Designing a nanobody against PE22

The target is the PE family protein PE22 from Mycobacterium: MSFVNVDPFGMLAAAATLESLGSHMAVSNAAVASVTTKVPPPAADYVSKKLSLFFSSHGQQYQVQAARGTAFHRKLVRTLANGALAYEEVEIANNEGF

The starting nanobody, numbered sequentially along its chain, is: QVQLQESGGGLVQPGGSLRLSCAASGSTFSINVIGWYRQVPGKERELVATINRRGKANFADSARGRFTISRGNAKNTVYLQMNNLKPEDTAVYYCWSVSRYSPDFSTWGQGTQVTVSS

The two are predicted to dock like this:
Amino acid sequence: MSFVNVDPFGMLAAAATLESLGSHMAVSNAAVASVTTKVPPPAADYVSKKLSLFFSSHGQQYQVQAARGTAFHRKLVRTLANGALAYEEVEIANNEGF
Amino acid sequence: QVQLQESGGGLVQPGGSLRLSCAASGSTFSINVIGWYRQVPGKERELVATINRRGKANFADSARGRFTISRGNAKNTVYLQMNNLKPEDTAVYYCWSVSRYSPDFSTWGQGTQVTVSS
């Protein structure tokens, strides 16, 4: 099986698909942020307040990791697309005989 | 920043033709590639065609032979000519641009509806 062909058009198409998926994840994470990072206590007692803080902290940690994942995903998309653009530039120069 | 504005969508019968326009404004000299995507509801966007700074065009297999893409040099406008349209070409068509040296990887237009129906 051969993998020597590079397809810059296909790489750009893959980048757009990945960008769309990442945007859907970012919207989903943002939609739940307020309810998962500010969990109200079930009652006014000390244990209920401590449970509220525990789950709210977990929700905040999730949002931190989700933001890191979004940033990494955008970098992946940019790397893939920039690779396609750079490959196209080299191919044009070779075809012009230089 | 680059802004993209599409136009030219509409209703057309099978076998008909439409020409979509994408007008780019702002920092347009930084654009490396302009292209067209389409999205059928419930599906991911599909890359249809691209044109680079030197005018080289590329097409998805579904568009090859029926669509052409060209650049109007005076107005930073890119045209997608769609011929022999089929009902499966029905989608929202988005103009899309990529700039290698910008902090923003891609810029999207707002979309223009193309409907191929009798």

Every structure and every effect on binding described here is a computer prediction, not a measurement.

Q: What do the nanobody substitutions R54H in CDR2 and S102A in CDR3 do?

A: Predicted affinity is about the same. Neither the start nor this mutant settles reliably on the target, so the start remains the working design.

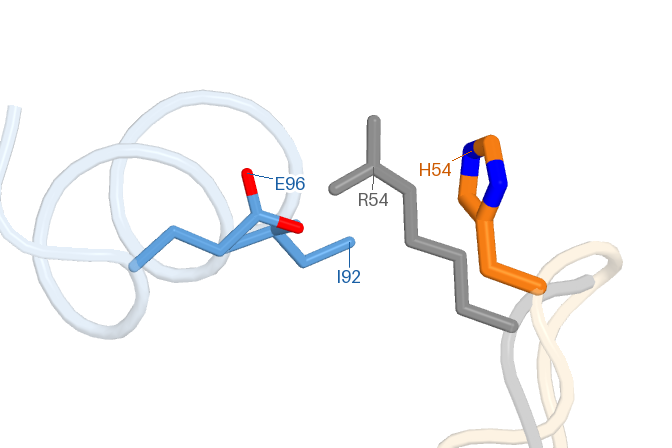
R54H near target I92 and E96, with the old side chain gray, the new one orange and target residues blue. Here and below, any dashes link polar atoms that lie close in one sampled model; some don't hold up in repeat predictions, and the text doesn't count them.

Q: What about F29S in CDR1 with N58S in CDR2?

A: The score hardly moves. Both side chains shrink to serine, and the placement stays uncertain.

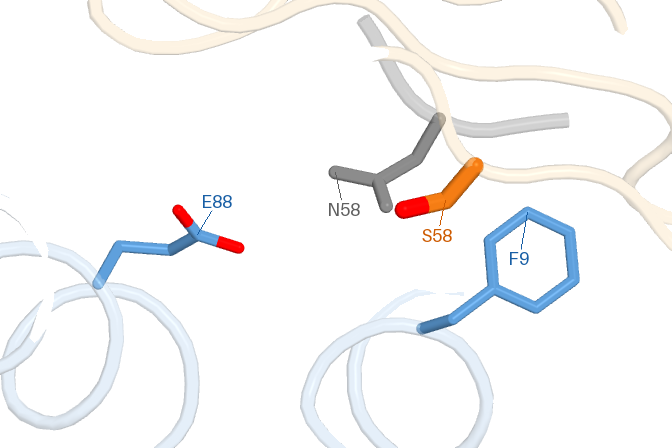
N58S with target F9 and E88.

Q: Suppose we combine N52A in CDR2 with R100S, Y101F and S102D in CDR3?

A: Predicted affinity is lower. CDR3 loses a positive charge and gains a negative one, but without a dependable model, contacts cannot explain the drop.

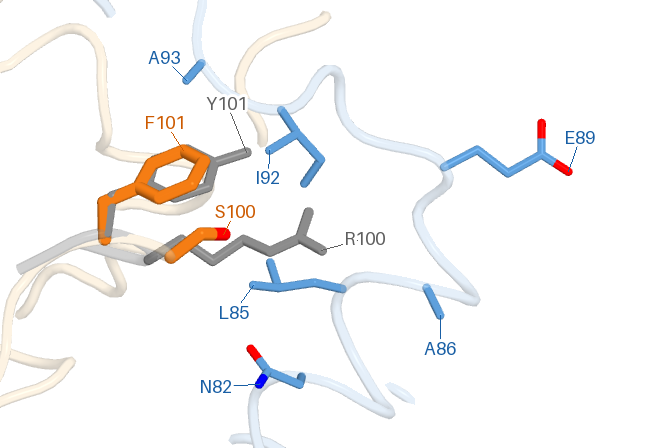
R100S and Y101F with target N82, L85, E89 and I92.

Q: How does N58F with Y101F fare?

A: It is level with the start by the score. Phenylalanines in CDR2 and CDR3 produce no convincing docked arrangement.

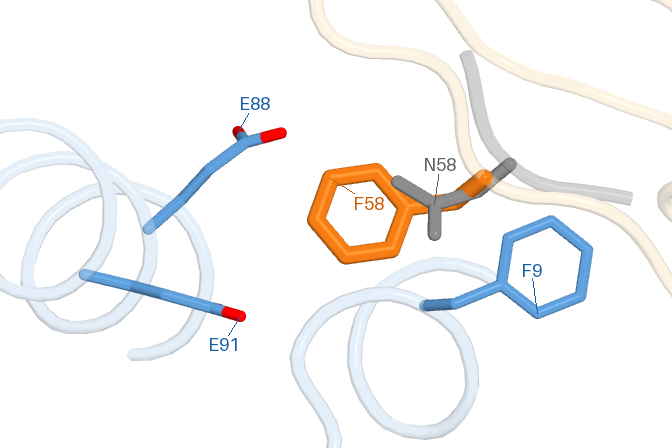
N58F with target F9, E88 and E91.

Q: And R54L with F59W, both in CDR2?

A: Predicted affinity barely changes. Trading a charge for leucine and enlarging an aromatic ring leaves the complex undefined.

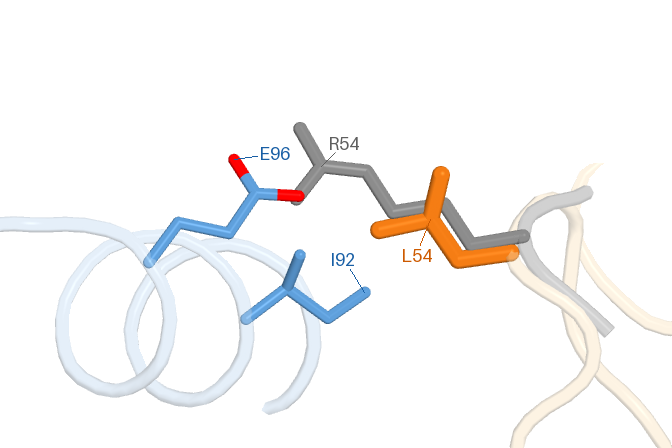
R54L with target I92 and E96.

Q: What if those positions become R54K and F59K?

A: The two designs score about alike. The added positive charge brings no clear binding mode.

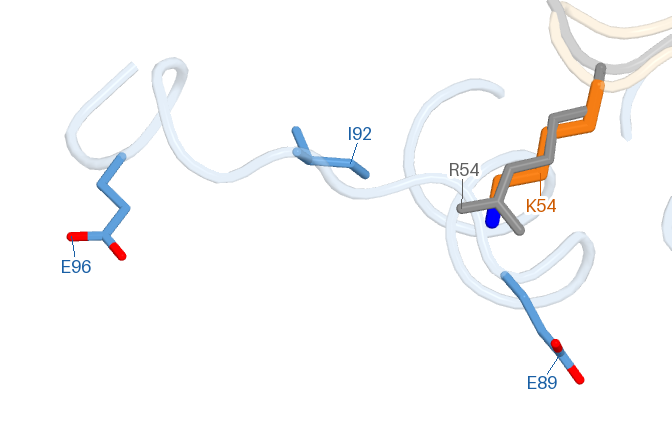
R54K with target E89, I92 and E96.

Q: What comes of N32Q in CDR1 with F59I?

A: Predicted affinity is essentially unchanged. With a longer amide and one ring fewer, the nanobody still has no settled position.

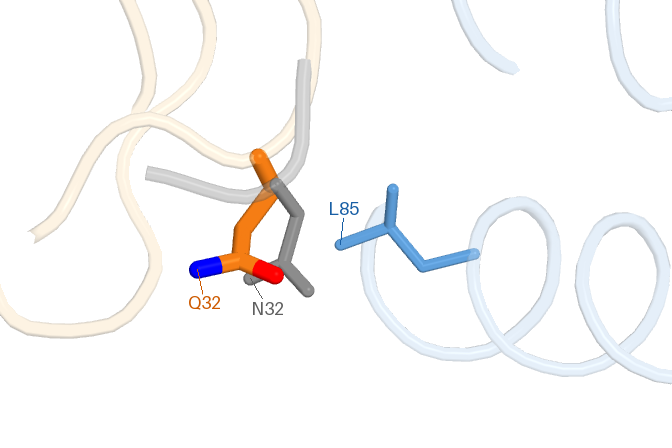
N32Q with target L85.

Q: How about R54K, R100I, S102T and D104E together?

A: This mutant roughly ties with the start by the score, although a few contacts appear. I100 rests against target N82, K54 grazes target E89 and I92, and T102 brushes target R78, while E104 finds no steady partner. We keep the start.

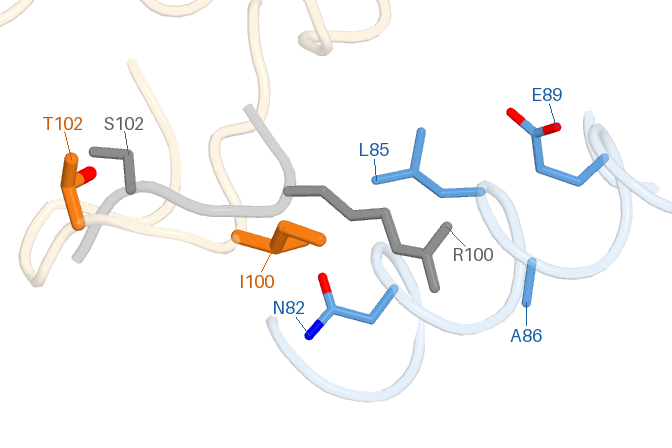
R100I and S102T with target N82, L85, A86 and E89.

Q: What happens with K56L in CDR2 and F105L in CDR3?

A: Predicted affinity is far higher, and this becomes the working design. Where the start had no reliable placement, L56 now lies against target I92. L105 packs against target A81 and makes a backbone hydrogen bond with target E19.

Leucine plausibly suits the nonpolar I92 better than a charged lysine does, and may fit the helix surface at A81 better than a rigid ring. The substitutions arrive together, so neither earns the credit alone.

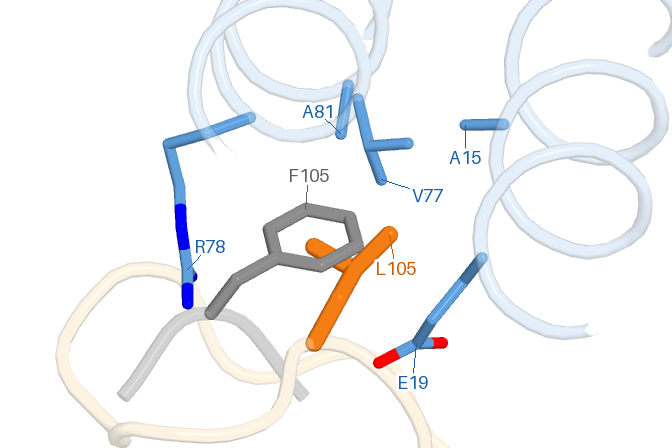
F105L with target A15, E19, V77, R78 and A81.

Q: From there, what do N32V, S99Y, D104G and L105F do?

A: Predicted affinity is far lower, and the defined complex disappears. In the working design, N32 lies against target L85, S99 skims target R78, and L105 holds target A81 and E19. D104 forms a salt bridge with target R74, despite sitting near the like-charged target E19. Removing that bridge or adding two bulky rings could be responsible.

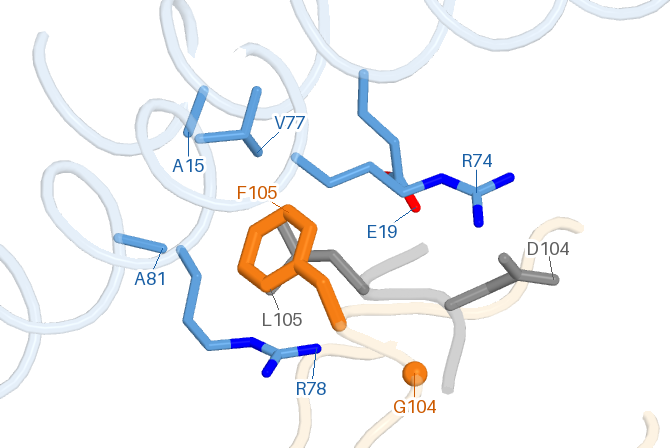
L105F and D104G with target A15, E19, R74, V77, R78 and A81.

Q: What about N32V paired with P103D in CDR3?

A: The mutant is far inferior by the score, with no trustworthy placement. Before, N32 meets target L85, and P103 takes part in backbone hydrogen bonds with target R74 and R78. Proline restricts the backbone, so replacing it may loosen this loop, though the pair does not isolate that effect.

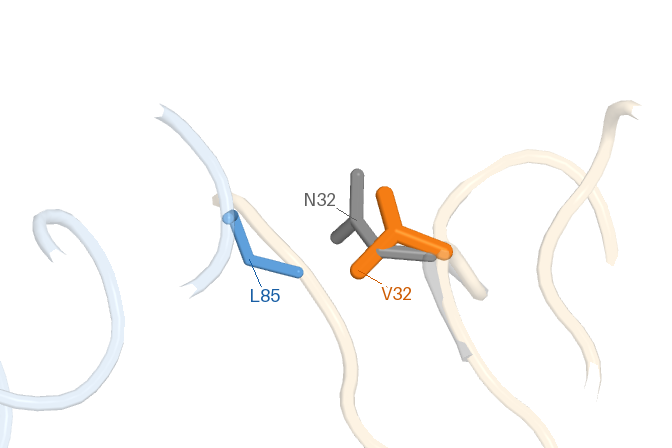
N32V with target L85, the mutant overlaid on the earlier design's pose.

Q: How do R54Y and S102V fare?

A: Predicted affinity falls steeply, and the docking becomes uncertain. R54 normally lies along target I92 and forms a salt bridge with target E96, which tyrosine cannot do. S102 has a backbone hydrogen bond with target R78, and branched valine might distort the loop there. Either could contribute.

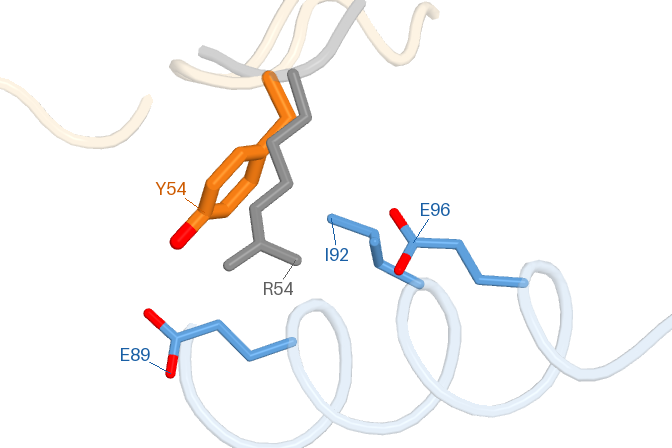
R54Y with target E89, I92 and E96.

Q: Suppose CDR3 takes S99I, R100E, P103F and L105M?

A: By the score this is far inferior, and no clear interface survives. The working design has S99, R100 and P103 at target R78, with R100 also against target N82 and L85, and L105 against target A81. Reversing a charge near an acidic stretch of target helix may hurt, but so may reshaping this much of the loop.

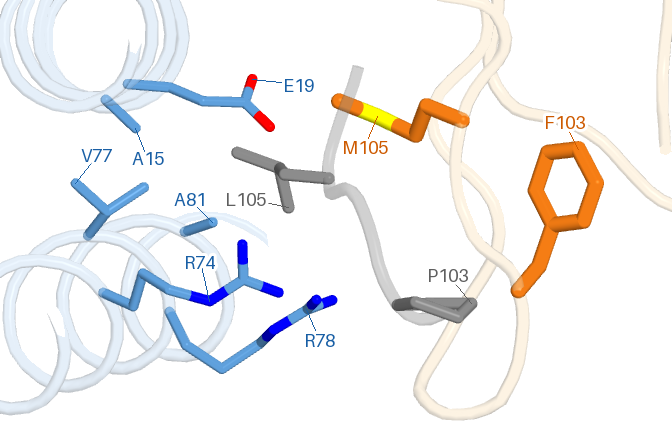
L105M and P103F with target A15, E19, R74, V77, R78 and A81, the mutant overlaid on the earlier design's pose.

Q: What do N52H and N58K do in CDR2?

A: Predicted affinity is higher, and both are carried into the working design. N52 only grazes target E88 and I92, whereas the larger H52 packs against them. K58 keeps the asparagine's contact with target F9 and adds a salt bridge to target E91. Nearby, L56 gains contacts with target E88 and E91.

Lysine seems apt because it offers hydrocarbon to the ring and a positive tip to the acid, although the gain belongs to the pair.

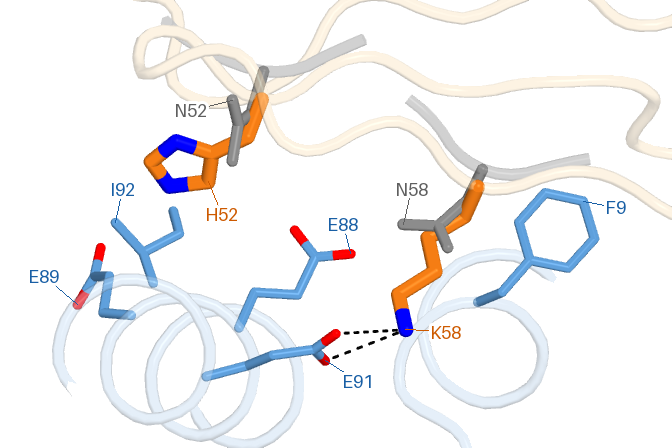
N58K and N52H with target F9, E88, E89, E91 and I92.

Q: What follows from K58V with S102Y?

A: Predicted affinity is much lower, and the nanobody loses its defined position. Valine cannot replace the K58 salt bridge to target E91. Tyrosine may also crowd the spot where S102 makes its backbone hydrogen bond with target R78.

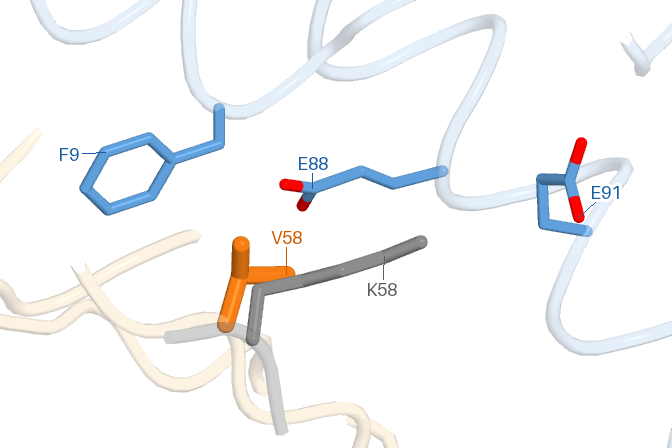
K58V with target F9, E88 and E91.

Q: What about N32V, Y101F, S102G and P103D together?

A: This mutant is superior by the score and becomes the working design. V32 keeps the contact with target L85, now pairing two nonpolar side chains. F101 makes a backbone hydrogen bond with target R78, which Y101 only brushed, and G102 retains the one S102 had. D103 gives up the proline's bonds and merely grazes target R74.

Elsewhere, D104 gains a backbone hydrogen bond with target R78 and H52 reaches target E89, while V98 and R100 stop packing against target L12 and L85, respectively.

N32V and P103D scored far worse as a pair earlier, so context matters. Glycine may let the loop rearrange around R78, or the revised CDR2 may provide support.

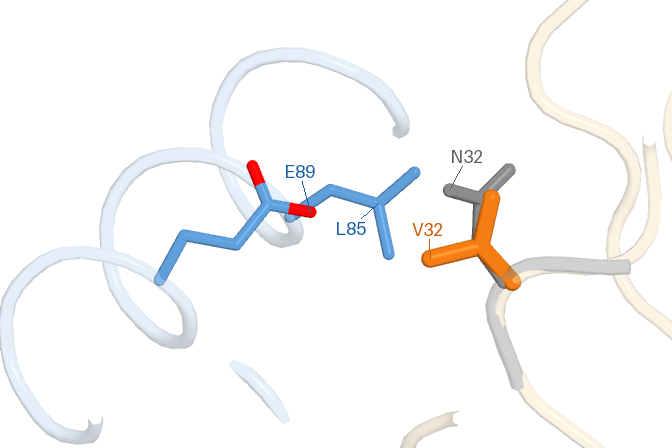
N32V with target L85 and E89.

Q: How does K58A with V98A in CDR3 fare?

A: Predicted affinity drops sharply, and the placement is again unreliable. Alanine cannot reach as K58 does to target F9 and E91, and V98 had light contacts with target L12 and L85. Losing the lysine seems the likelier cause, but it is never tested alone.

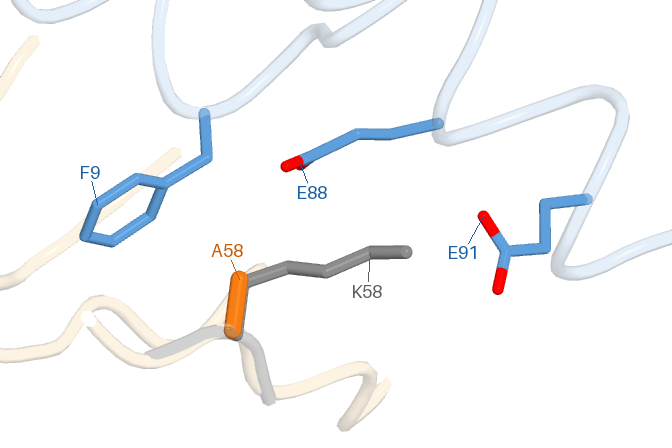
K58A with target F9, E88 and E91, the mutant overlaid on the earlier design's pose.

The best design carries N32V, N52H, K56L, N58K, Y101F, S102G, P103D and F105L. Its predicted affinity is far higher than the start's, and its modelled interface is moderately confident.

Its sequence is: QVQLQESGGGLVQPGGSLRLSCAASGSTFSIVVIGWYRQVPGKERELVATIHRRGLAKFADSARGRFTISRGNAKNTVYLQMNNLKPEDTAVYYCWSVSRFGDDLSTWGQGTQVTVSS

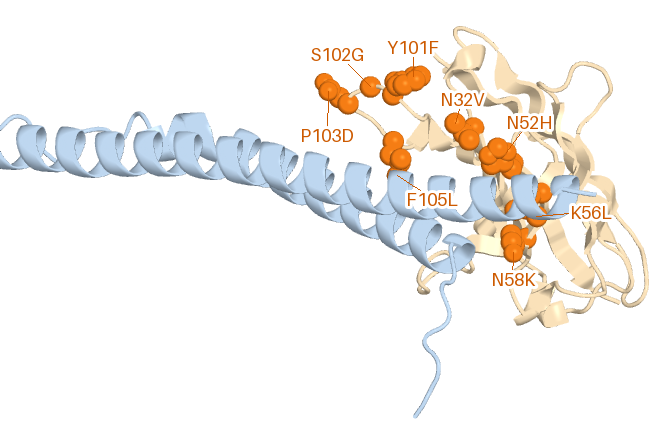
The whole final complex, with the target pale blue, the nanobody pale orange and the changed side chains as orange spheres.

So what does PE22 want from a binder? The predictions favor nonpolar cover for its helical face. Nanobody L56 meets target I92, V32 meets target L85, and L105 meets target A15, V77 and A81. Nanobody V33, L47, T50, A60 and W96 together cover target F9, L12, A13 and A16.

For the target's glutamates, the models favor long positive side chains: nanobody R54 for E96, K58 for E91 and R100 for E89, which also takes a hydrogen bond from nanobody H52. CDR3 supplies backbone hydrogen bonds, from positions 99 to 102 and 104 to target R78, and from 105 and 106 to target E19. Loop shape therefore probably matters as much as side chain identity, with a small residue preferred at 102.

Once the interface has formed, the predictions discourage removing the positive charges at nanobody positions 54, 58 and 100, adding bulk at 99 or 102, and replacing L105 with phenylalanine or methionine. Each warning comes from combined substitutions, so it applies most firmly to the combinations tried.